# Reshaping an antibody interface against ribonuclease VapC

The starting design is an antibody Fv modelled against the bacterial ribonuclease VapC. Its heavy chain (HC) covers a hydrophobic patch and the polar loops nearby, while its light chain (LC) rests along a charged helix.

Target sequence: MIFDTDVLIWTFRGSRKAAACIEGSEDRSISVISLMELLQGARDGRDARLIKDFLRSFGFRTVPLTENIGHRAVIYMEQHALRSGLRVADALIAATAVENVQPLLSGDSRHFRTIAGLDLIAFKS

Starting Fv: VH: EVQLVESGGGLVQPGGSLRLSCAASGFTIRRDSIHWVRQAPGKGLEWVASIFPQDGSSSYADSVKGRFTISADTSKNTAYLQMNSLRAEDTAVYYCARLGFTLSSYGEISFYIAYWGQGTLVTVSS VL: DIQMTQSPSSLSASVGDRVTITCRASQSISNYVAWYQQKPGKAPKLLIYSNSYLESGVPSRFSGSRSGTDFTLTISSLQPEDFATYYCQQRDSSSYTITFGQGTKVEIK

Structure prediction before any mutation:
């Protein structure tokens, strides 16, 4: 399962429902884009170390970008950016899930639900 | 119910070797780190080693580096501590442990040992 | 290289006394500690996580707090079953290590 960035942010902010989703998954993955977003949001080096420790200690696999992920993300931007405001990070995360044949868990499902071939699991807080 | 059951303790001579096992139930060790903590008789708790099964990486206390090896077998849901070149100061009860993280602090994460095994005694004496 | 200095190393107190145990971190690396109770011949038992939150089933006479690098466990009215050794613990997320205080033995007079 690929976790969208917002699920990890909610976990770090004390959401028990988000934490339960992580604890209940045997196969935990994030896009490298989500890692970058988490590091970008860190206040200082302490926060960055805590984020990395959490991902390591609870066995998250960071899925790299590939040529095919990039190509698919461009297609998603052509189809959805102007119509629904799909952001670059969301396109790359969705493309990562589709290319790796994994469901995507996200709390902001509005942008993802129109993407064909995406196995979207909506997280509600 | 989460359980950790240690086994493999016993009496061994200095310079000898022993392998401890930690059988997990109620969760899979495939994605969770496993930790060993020891306690010498009448002494405090000392962290010994950790394994991170996703990437196979491990960390060791300086007192055991080069002598102890932590490993895991996910098909058996079991972690191991291989102890070589044993010394009298390695005499202790060895606990297997699993981390938890806090859900109650807004914007901050803390880590604690949520689960302890019952311990297995290792005695190193001639 | 972070150390947790726990004080006192032992104490004797009467039933009903207020008992205070302190851990001091050598550096401000973590804002949070956990507290464990260990009775003779038993594995440690989690009492408090994230400085002040009681684990399920822990009596309300136990409380924890933080001031800077000082972390405190308080037993408001000591009971006979509170005879035990108490440990603080933190995680160093830069080295992925776990550090315990050296322990405080609480004896009932």
């Amino acid at each position: 399962m690929i976790f969208d960035t917002d699920v990890l942010i909610w976990t770090f902010r004390g959401s028990r429902k988000a934490a339960a989703c992580i604890e209940g998954s045997e196969d935990r993955s994030i896009s490298v884009i989500s890692l970058m977003e988490l590091l970008q949001g860190a206040r200082d080096g302490r926060d960055a170390r805590l984020i990395k420790d959490f991902l390591r200690s609870f066995g998250f696999r960071t899925v790299p970008l590939t040529e095919n992920i990039g190509h698919r993300a461009v297609i998603y931007m052509e189809q959805h950016a102007l119509r629904s405001g799909l952001r670059v990070a969301d396109a790359l995360i969705a493309a990562t899930a589709v290319e790796n044949v994994q469901p995507l868990l996200s709390g902001d499902s509005r942008h993802f639900r129109t993407i064909a071939g995406l196995d979207l699991i909506a997280f509600k807080s | 119910e989460v359980q950790l059951v240690e086994s493999g303790g016993g009496l061994v001579q200095p310079g000898g070797s022993l392998r401890l096992s930690c059988a997990a139930s109620g969760f899979t060790i495939r994605r969770d780190s496993i930790h060993w903590v020891r306690q010498a008789p009448g002494k405090g708790l000392e962290w010994v080693a950790s394994i991170f099964p996703q990437d196979g990486s491990s960390s060791y206390a300086d007192s055991v580096k080069g002598r102890f090896t932590i490993s895991a077998d996910t098909s058996k849901n079991t972690a191991y501590l291989q102890m070589n070149s044993l010394r009298a100061e390695d005499t202790a009860v060895y606990y297997c442990a699993r981390l938890g993280f806090t859900l109650s602090s807004y914007g901050e994460i803390s880590f604690y040992i949520a689960y302890w095994g019952q311990g297995t005694l290792v005695t190193v004496s001639s | 290289d972070i150390q947790m200095t726990q004080s006192p190393s032992s104490l004797s107190a009467s039933v009903g006394d207020r008992v205070t145990i302190t851990c001091r971190a050598s550096q401000s690396i973590s804002n949070y500690v956990a507290w464990y109770q260990q009775k003779p011949g038993k594995a440690p038992k989690l009492l408090i996580y994230s400085n002040s939150y009681l684990e399920s089933g822990v009596p309300s006479r136990f409380s924890g707090s933080r001031s800077g690098t000082d972390f405190t466990l308080t037993i408001s009215s000591l009971q006979p079953e509170d005879f035990a050794t108490y440990y603080c613990q933190q995680r160093d997320s830069s080295s992925y290590t776990i550090t315990f205080g050296q322990g405080t033995k609480v004896e009932i007079k």

Every structure and outcome here is a computed prediction, not a laboratory measurement. Numbering runs sequentially along each chain, and residues without an HC or LC tag belong to the target.

In CDR-H3, HC F101, HC I109 and HC F111 gather around the target's F12, F54 and F58. CDR-H1 forms salt bridges with D27 and R28, CDR-H2 lies against R56 and S57, and LC R91 pairs with D53. Each mutant is compared with the parent, the best design up to that point.

## 1. What does HC S59D/F101Y do?

Predicted affinity increases, and this mutant becomes the parent. In CDR-H2, HC S59 only grazes R56, whereas aspartate forms a salt bridge with it. HC Y101 keeps the phenylalanine's packing against F54 and F58 but lets go of T11, A19 and E23. Nearby, HC L103 picks up F12 and HC F111 picks up L50. The new charge pair is a plausible contributor, though the swaps are not tested separately.

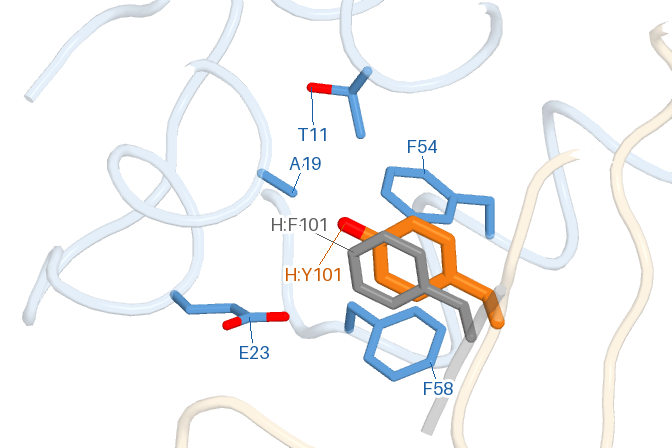
HC F101Y beside T11, A19, E23, F54 and F58, with the old side chain gray, the new one orange and target residues blue. Dashes in these pictures mark polar contacts in a single prediction; the text follows the consensus of the predictions, so the two can differ.

## 2. How does HC T28I/LC S93G fare?

The calculation strongly disfavors it. In the parent, HC T28 of CDR-H1 just brushes E26, while LC S93 of CDR-L3 nestles against R49, L50 and D53 and hydrogen bonds to D53. The mutant cannot be placed reliably. Glycine removes the hydroxyl and may loosen the loop, but the isoleucine could share the blame.

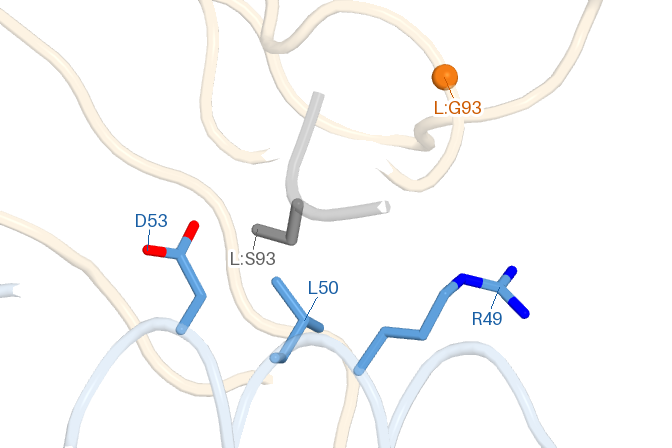
LC S93G near R49, L50 and D53, with the mutant laid onto the parent's pose.

## 3. What happens with HC F52W?

This swap is predicted to weaken binding greatly. HC F52 in CDR-H2 lies against R56 and S57, and with tryptophan no dependable binding arrangement emerges. Both residues are aromatic, so the larger ring system probably does not fit the space.

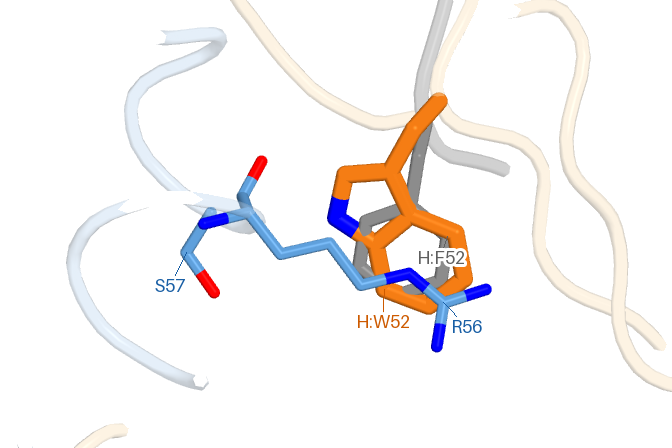
HC F52W beside R56 and S57.

## 4. What comes of HC R31Y/G100S?

Predicted affinity decreases sharply. HC R31 anchors CDR-H1 through a salt bridge with D27 and hydrogen bonds to E26, R28 and G59, while HC G100 in CDR-H3 skims F58. The mutant's position on the target is uncertain. Losing a positive charge beside an acidic loop could be responsible, as could adding a side chain where glycine had none.

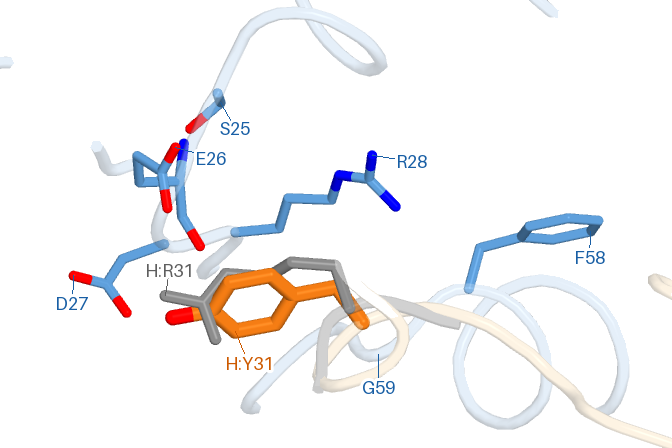
HC R31Y near E26, D27, R28 and G59, with the mutant laid onto the parent's pose.

## 5. How does HC R31K compare?

It is favored by the calculation and becomes the parent. Lysine gives up the D27 salt bridge, hydrogen bonds to the backbone of S25 instead of E26, and keeps the backbone link to G59. Over in CDR-H3, the backbone of HC G107 gains a hydrogen bond to R43. A slimmer positive side chain may suit this acidic loop, even though it lands near the like charge of R28.

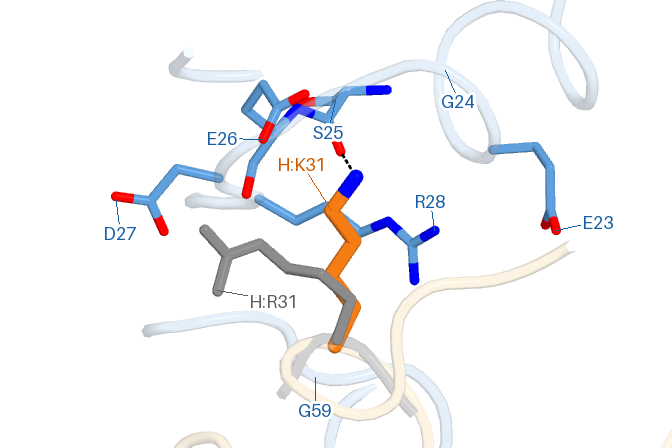
HC R31K among E23, S25, E26, D27, R28 and G59.

## 6. What is the effect of LC I29D?

Predicted affinity stays about the same, so the parent stands. The CDR-L1 isoleucine hardly reaches R46, while aspartate forms a salt bridge with R49. Elsewhere, HC K31 moves clear of R28's charge and HC G107 loses its bond to R43. These changes may cancel, and exposed salt bridges often add little because water competes for both partners.

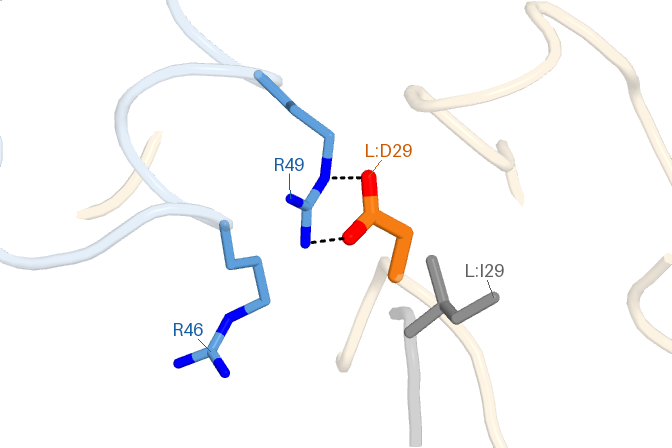
LC I29D beside R46 and R49.

## 7. Where does HC D32S/L103M lead?

The pair is predicted to strengthen binding greatly, and both swaps are carried forward. HC D32 in CDR-H1 pairs with R28 but also sits near the negative E23, whereas serine rests against F58. In CDR-H3, methionine keeps the leucine's contact with F12 and drops R13.

Neighbors adjust too: HC K31 forms a salt bridge with E26 and escapes R28's charge, HC T28 hydrogen bonds to E26, and HC P53 meets F58. Removing an acid from an acidic neighborhood may let CDR-H1 settle, although neither swap is isolated.

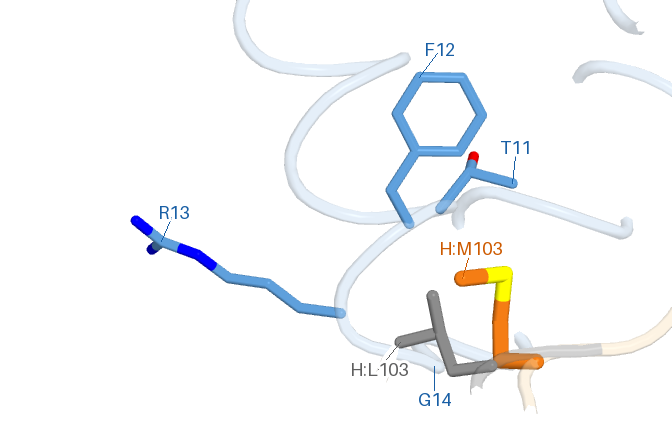
HC L103M near T11, F12, R13 and G14.

## 8. What does HC D59Y change?

Predicted affinity decreases steeply. Tyrosine still hydrogen bonds to R56, but the aspartate's salt bridge is gone, and CDR-H1 loses contacts with E23, E26 and F58. HC D55 pairs with R56 instead, without rescuing the result. This suggests that a short acid at HC position 59 is especially well placed.

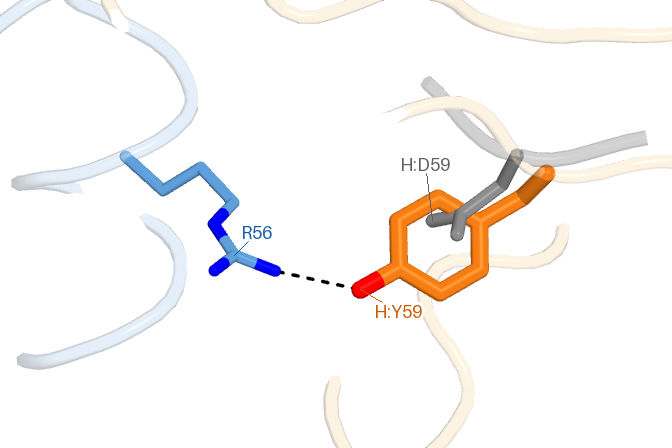
HC D59Y beside R56.

## 9. What about HC S58R?

The calculation is essentially indifferent, and the swap is not kept. Serine and arginine alike make only glancing contact with R56, though HC Q54 gains a contact with L55. This CDR-H2 side chain appears to sit outside the working interface.

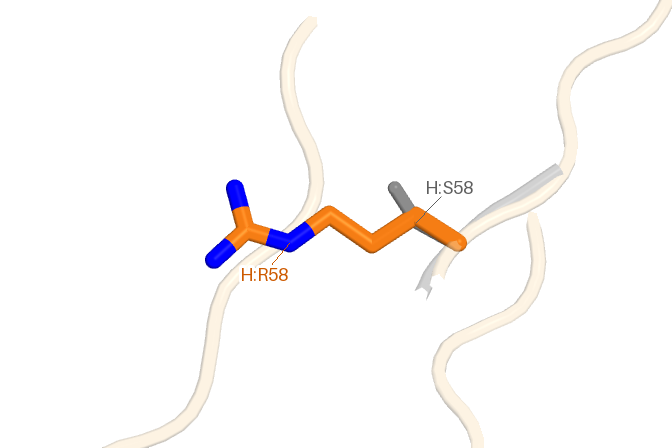
HC S58R, with no target residue close enough to be drawn.

## 10. How does LC S28Y/Y96E turn out?

It is heavily disfavored by the calculation. LC S28 in CDR-L1 is marginal to R46, and its replacement finds no lasting partner. LC Y96 in CDR-L3 spans D53 and R56. Glutamate there makes a salt bridge with R56 but brings its charge close to D53. Repulsion and lost ring packing may outweigh the new pair, though the other swap could also matter.

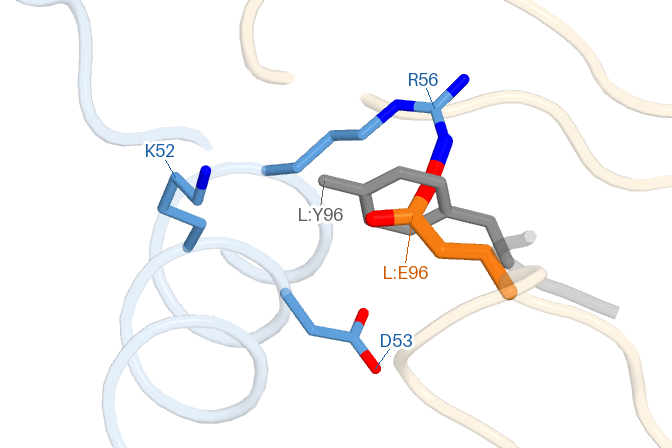
LC Y96E near K52, D53 and R56.

## 11. What follows from HC S33Q?

Binding is predicted to weaken substantially. Glutamine preserves the backbone hydrogen bond to S57 but loses the serine's packing against it. The rest of CDR-H1 rearranges, with HC T28 releasing E26 and HC K31 trading its hydrogen bonds to E23 and R28 for one to S25. A small residue here seems to keep the loop seated.

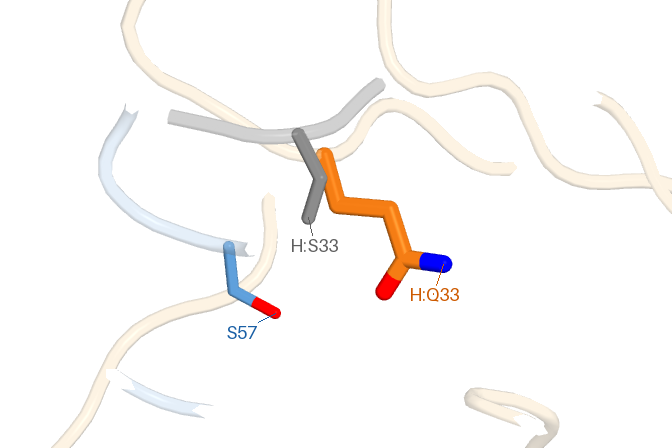
HC S33Q beside S57.

## 12. How does HC M103I perform?

Predicted affinity is roughly unchanged, and methionine stays. Isoleucine maintains the contact with F12 and adds G14. Leucine, methionine and isoleucine can all reach F12, so hydrophobic character may count for more than exact shape at this CDR-H3 position.

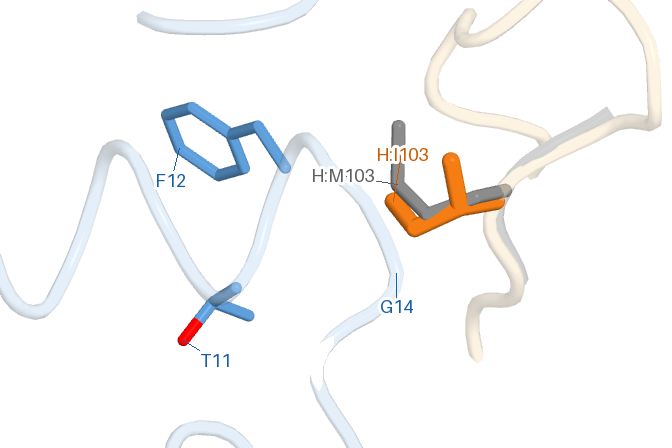
HC M103I near T11, F12 and G14.

## 13. What does HC F111L bring?

The result is a large decrease in predicted affinity. The CDR-H3 phenylalanine touches L50, D53, F54 and F58, while leucine retains only D53. HC S32 and HC P53 also lose F58, and a new salt bridge from HC E108 to R43 does not compensate. The broad ring apparently covers this patch in a way leucine cannot.

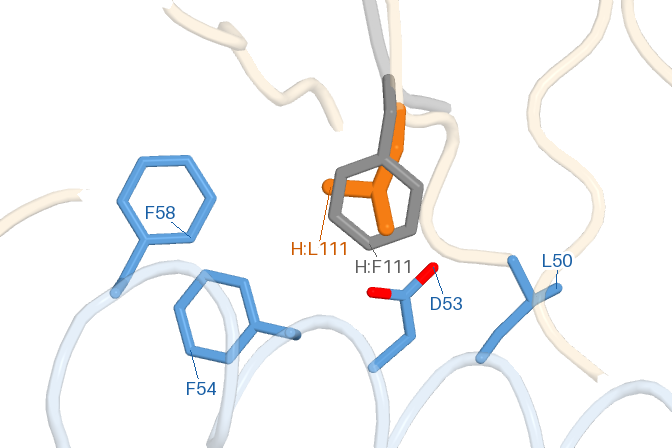
HC F111L among L50, D53, F54 and F58.

## 14. What happens with HC K31F/S33E?

The calculation disfavors this mutant by a wide margin. In the parent, HC K31 engages E23, E26 and R28, and HC S33 fits against S57. With both replaced, there is no trustworthy model of the complex. Likely causes are the lost positive charge and a longer side chain at HC position 33, where glutamine alone is already costly.

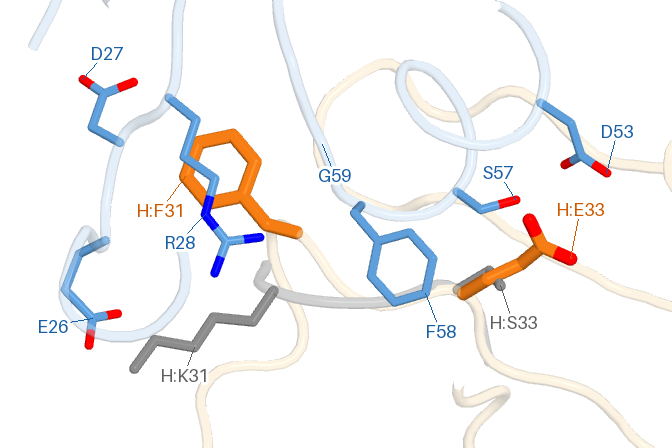
HC K31F/S33E near E26, D27, R28, S57 and F58, with the mutant laid onto the parent's pose.

## 15. How does HC G100K/Y101H fare?

These CDR-H3 swaps are predicted to weaken binding severely. Lysine finds no stable contact where glycine skimmed F58. Histidine keeps F58 but leaves the tyrosine's T11 and F54 for S57. The Fv shifts, moving HC M103 onto T11, A19 and F54 and breaking CDR-H1's bonds to E26. Either a bulky charge or a smaller, more polar ring could unsettle this hydrophobic region.

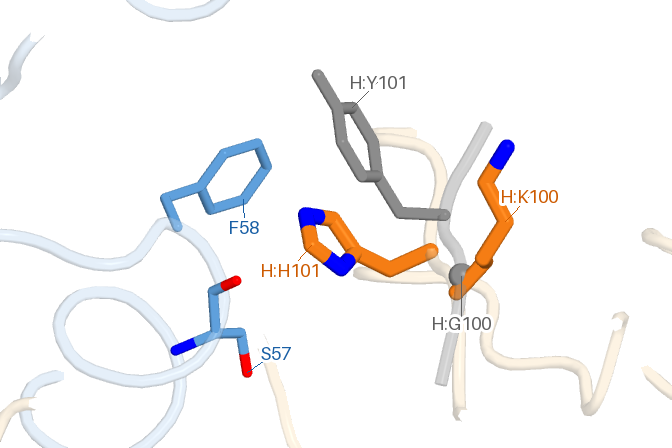
HC G100K/Y101H near S57 and F58, with the parent laid onto the new pose.

## 16. What is the effect of HC P53Y?

Predicted affinity decreases greatly. Proline fits against S57, F58 and G59, whereas tyrosine holds no consistent contact. Next door, HC Q54 loses its backbone hydrogen bond to R56. The compact, rigid proline probably shapes CDR-H2 as well as supplying packing.

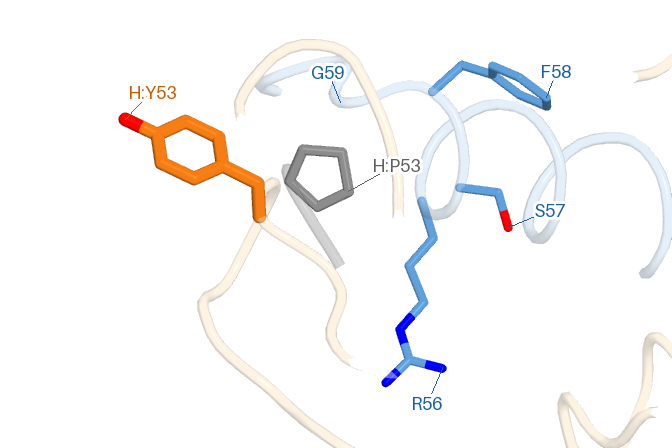
HC P53Y beside R56, S57, F58 and G59.

## What VapC wants from a binder

The best design overall is mutant 7, which carries HC R31K/D32S/S59D/F101Y/L103M. The calculation favors it far above the start and models its interface with confidence.

Final Fv: VH: EVQLVESGGGLVQPGGSLRLSCAASGFTIRKSSIHWVRQAPGKGLEWVASIFPQDGSSDYADSVKGRFTISADTSKNTAYLQMNSLRAEDTAVYYCARLGYTMSSYGEISFYIAYWGQGTLVTVSS VL: DIQMTQSPSSLSASVGDRVTITCRASQSISNYVAWYQQKPGKAPKLLIYSNSYLESGVPSRFSGSRSGTDFTLTISSLQPEDFATYYCQQRDSSSYTITFGQGTKVEIK

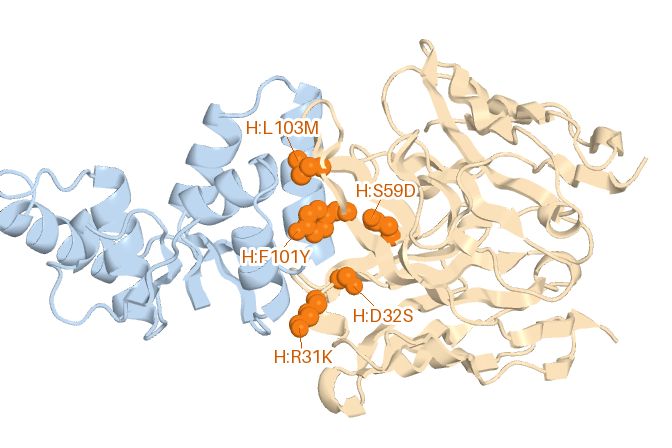
The final complex, with the target pale blue, the binder pale orange and side chains that differ from the start as orange spheres.

The predictions favor a hydrophobic center over F12, L50, F54 and F58. The aromatic HC Y101 and HC F111 supply it, supported by HC I109 and an aliphatic residue at HC position 103.

Around that center, they favor matched charges and hydrogen bonds: HC K31 by E26, HC D59 opposite R56, and LC R91 and LC S93 at D53, with the neutral ring of LC Y96 alongside. Near S57 and F58, the preferred fit uses small residues at HC S32, HC S33 and HC G100, together with HC F52 and HC P53.

The computed results argue against extra bulk at HC positions 33, 52 and 53, against losing the ring of HC F111 or the acid of HC D59, and more tentatively against placing acids near E23 or D53. A new salt bridge alone is no guarantee of higher predicted affinity, particularly when packing is lost along with it.